Biochemist: A lone aspartate sits on a helix of this anti-sigma factor antagonist, the only acidic residue at the site our nanobody faces. The structures are predicted, and all effects on binding are judged from those models rather than measured.

The target is MAEQPAPREQLTATVTVHATVAHLHLSGELDMDTVPDVEAAVRTAFLGHPRIIIIEASALSFCDCAGLGALLRASRRITDTGGVFHLENPSPRLVRLAALTGTSAALGLAAPLSPPRQEPRVDAPAIGAGR

The starting nanobody, numbered sequentially, is EVQLVESGGGLVQPGGSLRLSCAASGRAFDFPALGWFRQAPGKGRELVASISKSGNVMYYPDSVEGRFTISRDNAKRMVYLQMNSLRAEDTAVYYCAAGNGYGYPDSYYYWGQGTQVTVSS

How do they meet?

Structural biologist: That aspartate is target D37, on a helix with A41, T44 and L47. Beside it runs a strand, T12 to H18. The nanobody's CDR2 and adjoining framework form backbone hydrogen bonds with the strand, while CDR2 and CDR3 side chains rest on the helix. Each trial is compared with the parent, the best design so far.

Biochemist: What does Y59->N + Y104->P do? Y59 in CDR2 lies against target V15 and T44, and Y104 in CDR3 against L47.

Structural biologist: Predicted binding is essentially unchanged, so the parent stays. N59 reaches the same two residues, while P104 makes no lasting contact. Nanobody V57 picks up target A40 and Y60 loses target T16. Neither tyrosine seems essential here.

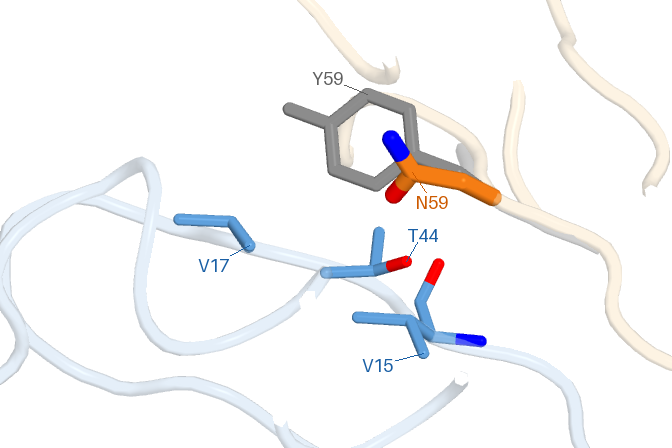
Y59->N beside target V15, V17 and T44, with the old side chain gray, the new one orange and target residues blue. These views use one predicted model apiece and draw its polar contacts as dashes; the text goes by what most predictions agree on, which may be fewer bonds.

Biochemist: And N56->Y + G103->M? N56 in CDR2 touches target T12 and hydrogen-bonds to D37 and, backbone to backbone, A13. G103 only grazes L47.

Structural biologist: This is computed to be strongly unfavorable, and the nanobody has no reliable placement. Replacing D37's partner with a bulky ring may be the cause, but the methionine could contribute.

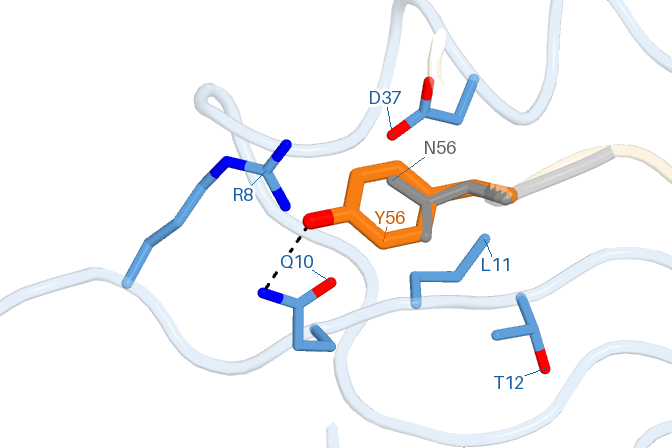
N56->Y with target R8, Q10, L11, T12 and D37.

Biochemist: Next is V57->A + Y102->W. V57 in CDR2 sits against target D37 and A41, and Y102 in CDR3 against T44.

Structural biologist: The modelled interaction gets much weaker, with no dependable complex to inspect. Alanine may leave a gap against the helix, or tryptophan may crowd it.

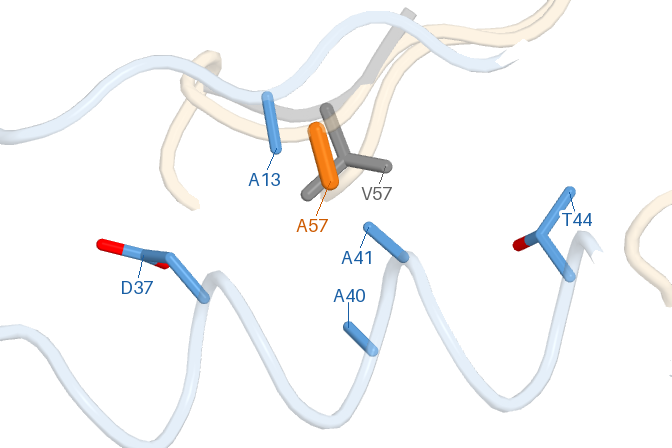
V57->A with target A13, D37, A40, A41 and T44.

Biochemist: What about V57->S + M58->S? Alongside the valine's helix contacts, M58 touches target T14 and pairs its backbone with A13 and V15.

Structural biologist: Predicted binding is sharply reduced, and the docking becomes uncertain. Serine can still make backbone bonds, but two small polar residues probably give up too much nonpolar contact.

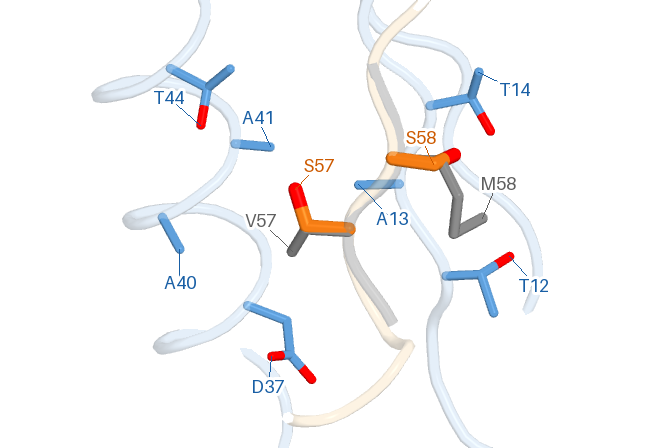
V57->S + M58->S laid onto the parent's pose, with target T12 to T14, D37, A40, A41 and T44.

Biochemist: N56->E + V57->M replaces both residues that contact target D37. How does it fare?

Structural biologist: It is predicted to be highly deleterious, and no convincing pose emerges. Glutamate would put a negative charge beside the aspartate, and methionine may be too long for the valine's place.

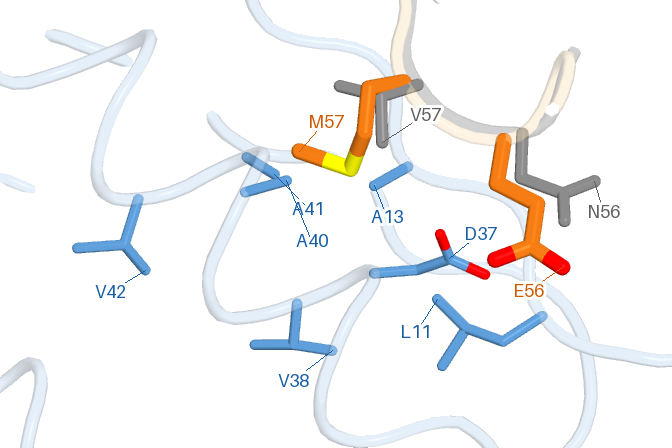
N56->E + V57->M laid onto the parent's pose, with target L11, A13, D37, V38 and A40 to V42.

Biochemist: Y59->F + Y102->F removes two hydroxyls. Both tyrosines touch target T44, and Y59 also meets V15.

Structural biologist: Predicted binding is improved, and this becomes the parent. Both rings keep their contacts, and F59 adds target V17. A purely nonpolar ring plausibly suits those two valines, though the changes aren't separated.

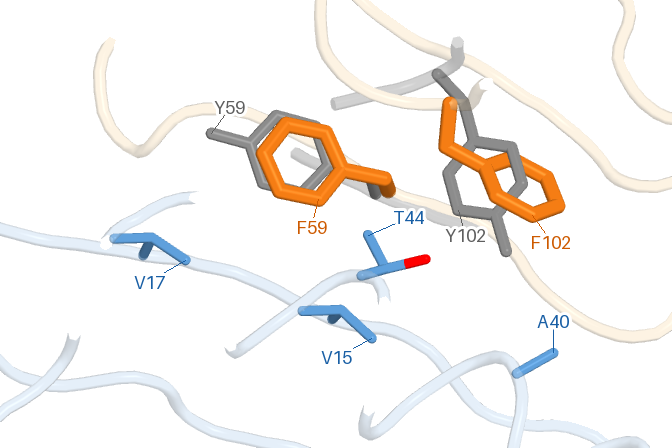
Y59->F + Y102->F with target V15, V17, A40 and T44.

Biochemist: Then G103->R + Y104->L? The glycine just brushes target L47, while Y104 rests on it and now hydrogen-bonds to its backbone.

Structural biologist: The pair is computed to be favorable, and both are carried forward. R103 lies along target T44 and L47 and hydrogen-bonds to the T44 backbone. L104 has no persistent contact, and nanobody D62 regains a backbone bond with target V17. Arginine's reach toward the end of the helix is a likely contributor.

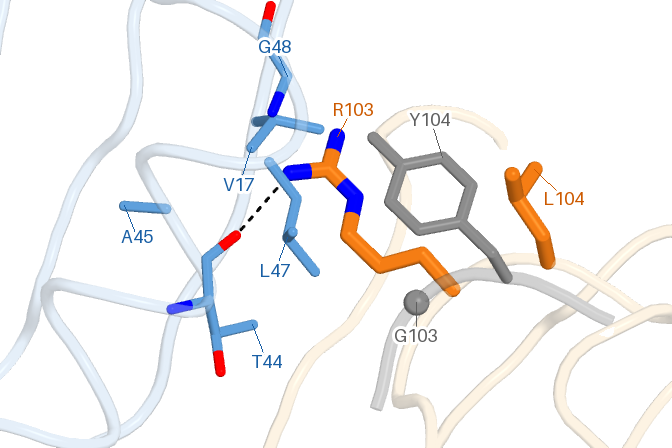
G103->R + Y104->L with target V17, T44, A45, L47 and G48.

Biochemist: What of F31->L + N56->R? Nanobody F31, in CDR1, has no regular contact with the target, and N56 bonds to target A13 and D37.

Structural biologist: This is predicted to be about neutral, so neither is kept. L31 also stays clear of the target. R56 retains the A13 backbone bond, forms a salt bridge with D37 and reaches loop residues Q10 and L11. The contacts don't explain why that brings no gain.

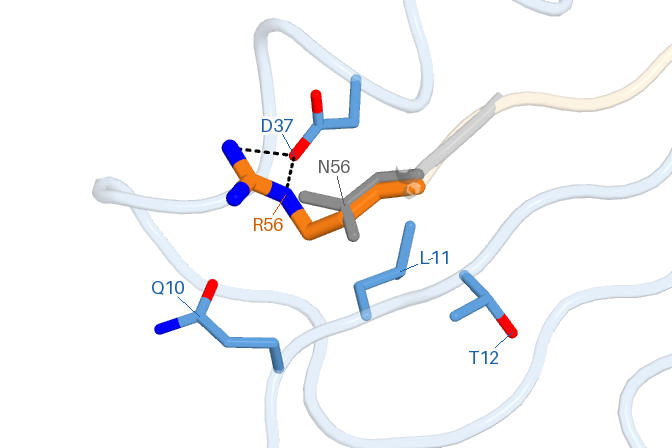
N56->R with target Q10, L11, T12 and D37.

Biochemist: And V57->G + F59->N? The valine contacts target D37 and A41, and the phenylalanine V15, V17 and T44.

Structural biologist: The modelled interaction gets far weaker, and the binding mode is unresolved. N59 is tolerated in the first trial, albeit in another background, so I suspect the loss of the valine side chain.

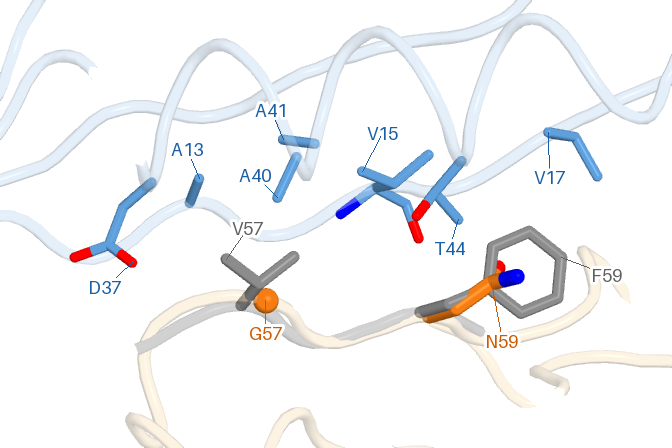
V57->G + F59->N laid onto the parent's pose, with target A13, V15, V17, D37, A40, A41 and T44.

Biochemist: S54->Y + F59->I changes that same ring, along with a CDR2 serine that only skims target D37.

Structural biologist: Predicted binding is greatly reduced, leaving no trustworthy pose. Tyrosine may be too large near D37, or branched isoleucine may fit the ring's space poorly.

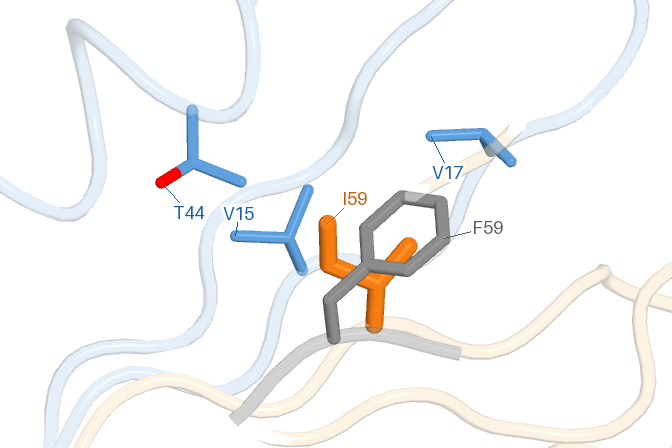
F59->I with target V15, V17 and T44.

Biochemist: What happens with N56->R + M58->L? Both old residues form backbone bonds with the target strand, and N56 also bonds to D37.

Structural biologist: It is computed to be very unfavorable, and the model can't place the nanobody with confidence. R56 is accommodated alongside L31, which points to L58. Perhaps its branched shape sits poorly across from target T14.

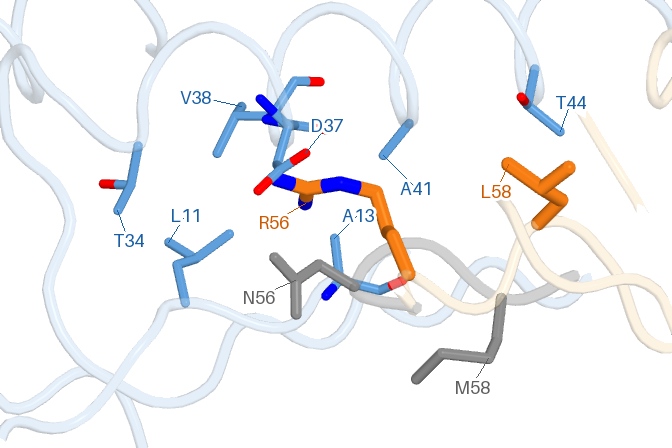
N56->R + M58->L laid onto the parent's pose, with target L11, A13, T34, D37, V38, A41 and T44.

Biochemist: How about S54->P + R103->G? S54 is at the edge of target D37, and R103 contacts T44 and L47, with a bond to the T44 backbone.

Structural biologist: Predicted binding is reduced by a wide margin, though a pose survives. P54 makes no stable contact and G103 hardly reaches L47, while nanobody N56 gains a bond to the target's L11 backbone. Losing the arginine's hold is a plausible cause, but proline may also strain CDR2.

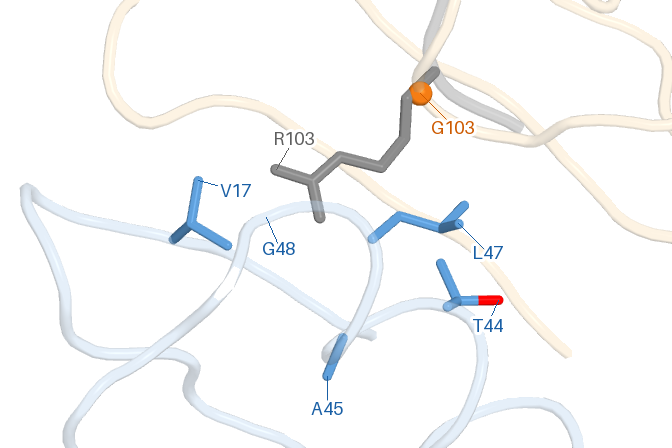
R103->G with target V17, T44, A45, L47 and G48.

Biochemist: And S54->N + V57->I? Each gets a little larger near target D37, where the valine also meets A41.

Structural biologist: The pair is predicted to be severely deleterious, without a credible docked arrangement. Space against the helix may be tight, though either change could be responsible.

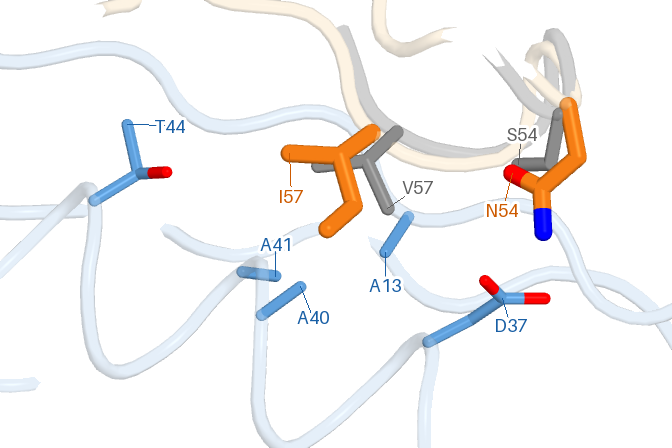
S54->N + V57->I laid onto the parent's pose, with target A13, D37, A40, A41 and T44.

Biochemist: Now N56->R + F102->L. N56 bonds to target A13 and D37, and F102 leans on T44.

Structural biologist: The modelled interaction gets much stronger, making this the parent. R56 again forms the D37 salt bridge and touches Q10 and L11. L102 only brushes T44, while nanobody L104 settles against target L47. Since R56 with L31 is neutral, the salt bridge can't simply take the credit. The smaller L102 may let CDR3 seat better, or L31 may have masked a benefit.

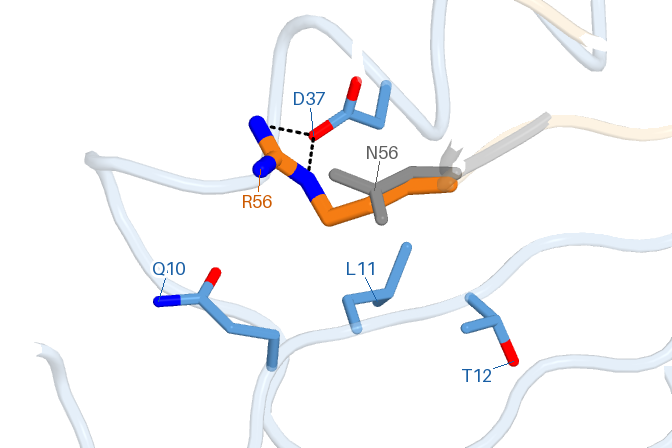
N56->R with target Q10, L11, T12 and D37.

Biochemist: What does S54->G + V57->A do? In this parent S54 hydrogen-bonds to target D37, and V57 still meets D37 and A41.

Structural biologist: It is computed to be heavily unfavorable, and the placement turns unreliable. Removing the hydroxyl and trimming the valine probably leaves too little to hold the helix.

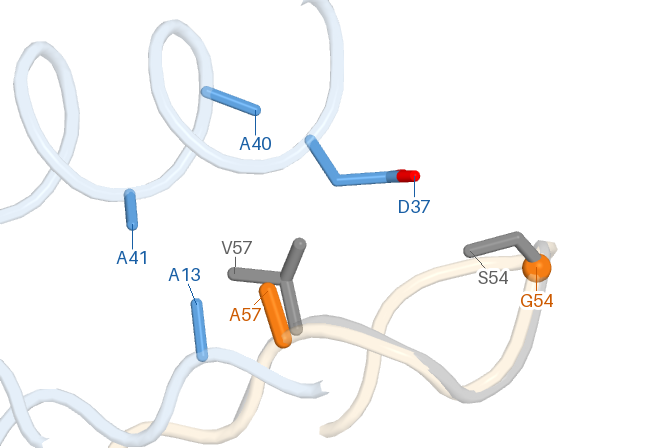
S54->G + V57->A laid onto the parent's pose, with target A13, D37, A40 and A41.

Biochemist: And F59->Y + R103->I? F59 touches target V15, V17 and T44. R103 now lies on V17, T44 and L47, bonding to the backbone of T44 and A45.

Structural biologist: Predicted binding is greatly reduced. Y59 keeps only V15, and I103 touches T44 and L47 but has no side-chain donor for hydrogen bonds. Target T16 also trades nanobody Y60 for E65. The lost bonds and thinner nonpolar contact probably both matter.

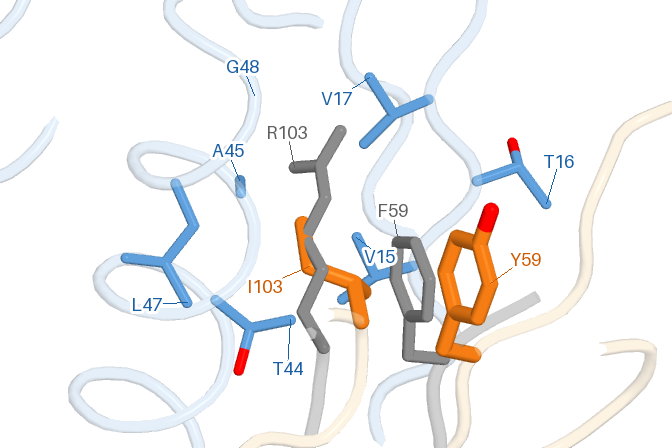
F59->Y + R103->I with target V15 to V17, T44, A45, L47 and G48.

Biochemist: What about S54->D + R56->F? These supply the hydrogen bond and salt bridge to target D37, and R56 also contacts Q10, L11 and A13.

Structural biologist: The modelled interaction gets far weaker, with no well-defined complex. D37 would lose both polar partners and gain a like-charged neighbor, which is the likely reason.

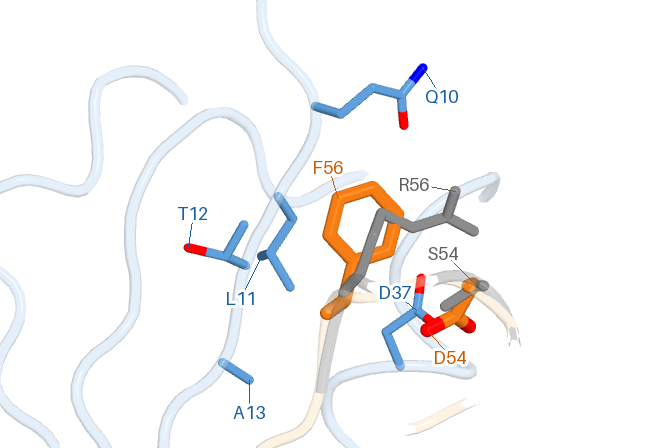
S54->D + R56->F laid onto the parent's pose, with target Q10 to A13 and D37.

Biochemist: Which design comes out best overall?

Structural biologist: The one carrying N56->R + Y59->F + Y102->L + G103->R + Y104->L. Its interface is confidently modelled, and predicted binding is much improved over the start.

Its sequence is EVQLVESGGGLVQPGGSLRLSCAASGRAFDFPALGWFRQAPGKGRELVASISKSGRVMFYPDSVEGRFTISRDNAKRMVYLQMNSLRAEDTAVYYCAAGNGLRLPDSYYYWGQGTQVTVSS

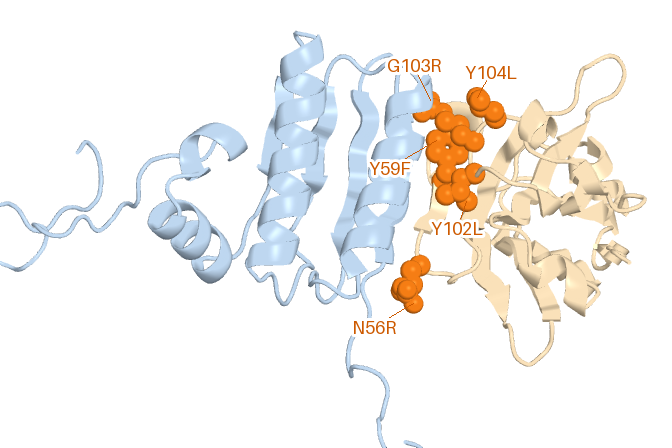
The final complex, with the target pale blue, the nanobody pale orange and side chains that differ from the start as orange spheres.

Biochemist: So what does this target want from a binder?

Structural biologist: The predictions favor backbone pairing with target A13 and V15 through nanobody R56, M58 and Y60, with D62 bonding to target H18. They favor hydrogen-bond donors and positive charge around target D37, supplied by S54 and R56, and a compact valine at 57 against A41. Phenylalanine at 59 suits the patch of target V15, V17 and T44. In CDR3, they favor arginine at 103 to bond with the helix backbone, flanked by leucines rather than rings.

They argue against acidic or aromatic residues at 54 and 56, replacing M58 or R103, and either shrinking or enlarging V57. Every trial pairs two changes, so these preferences for single positions remain inferences.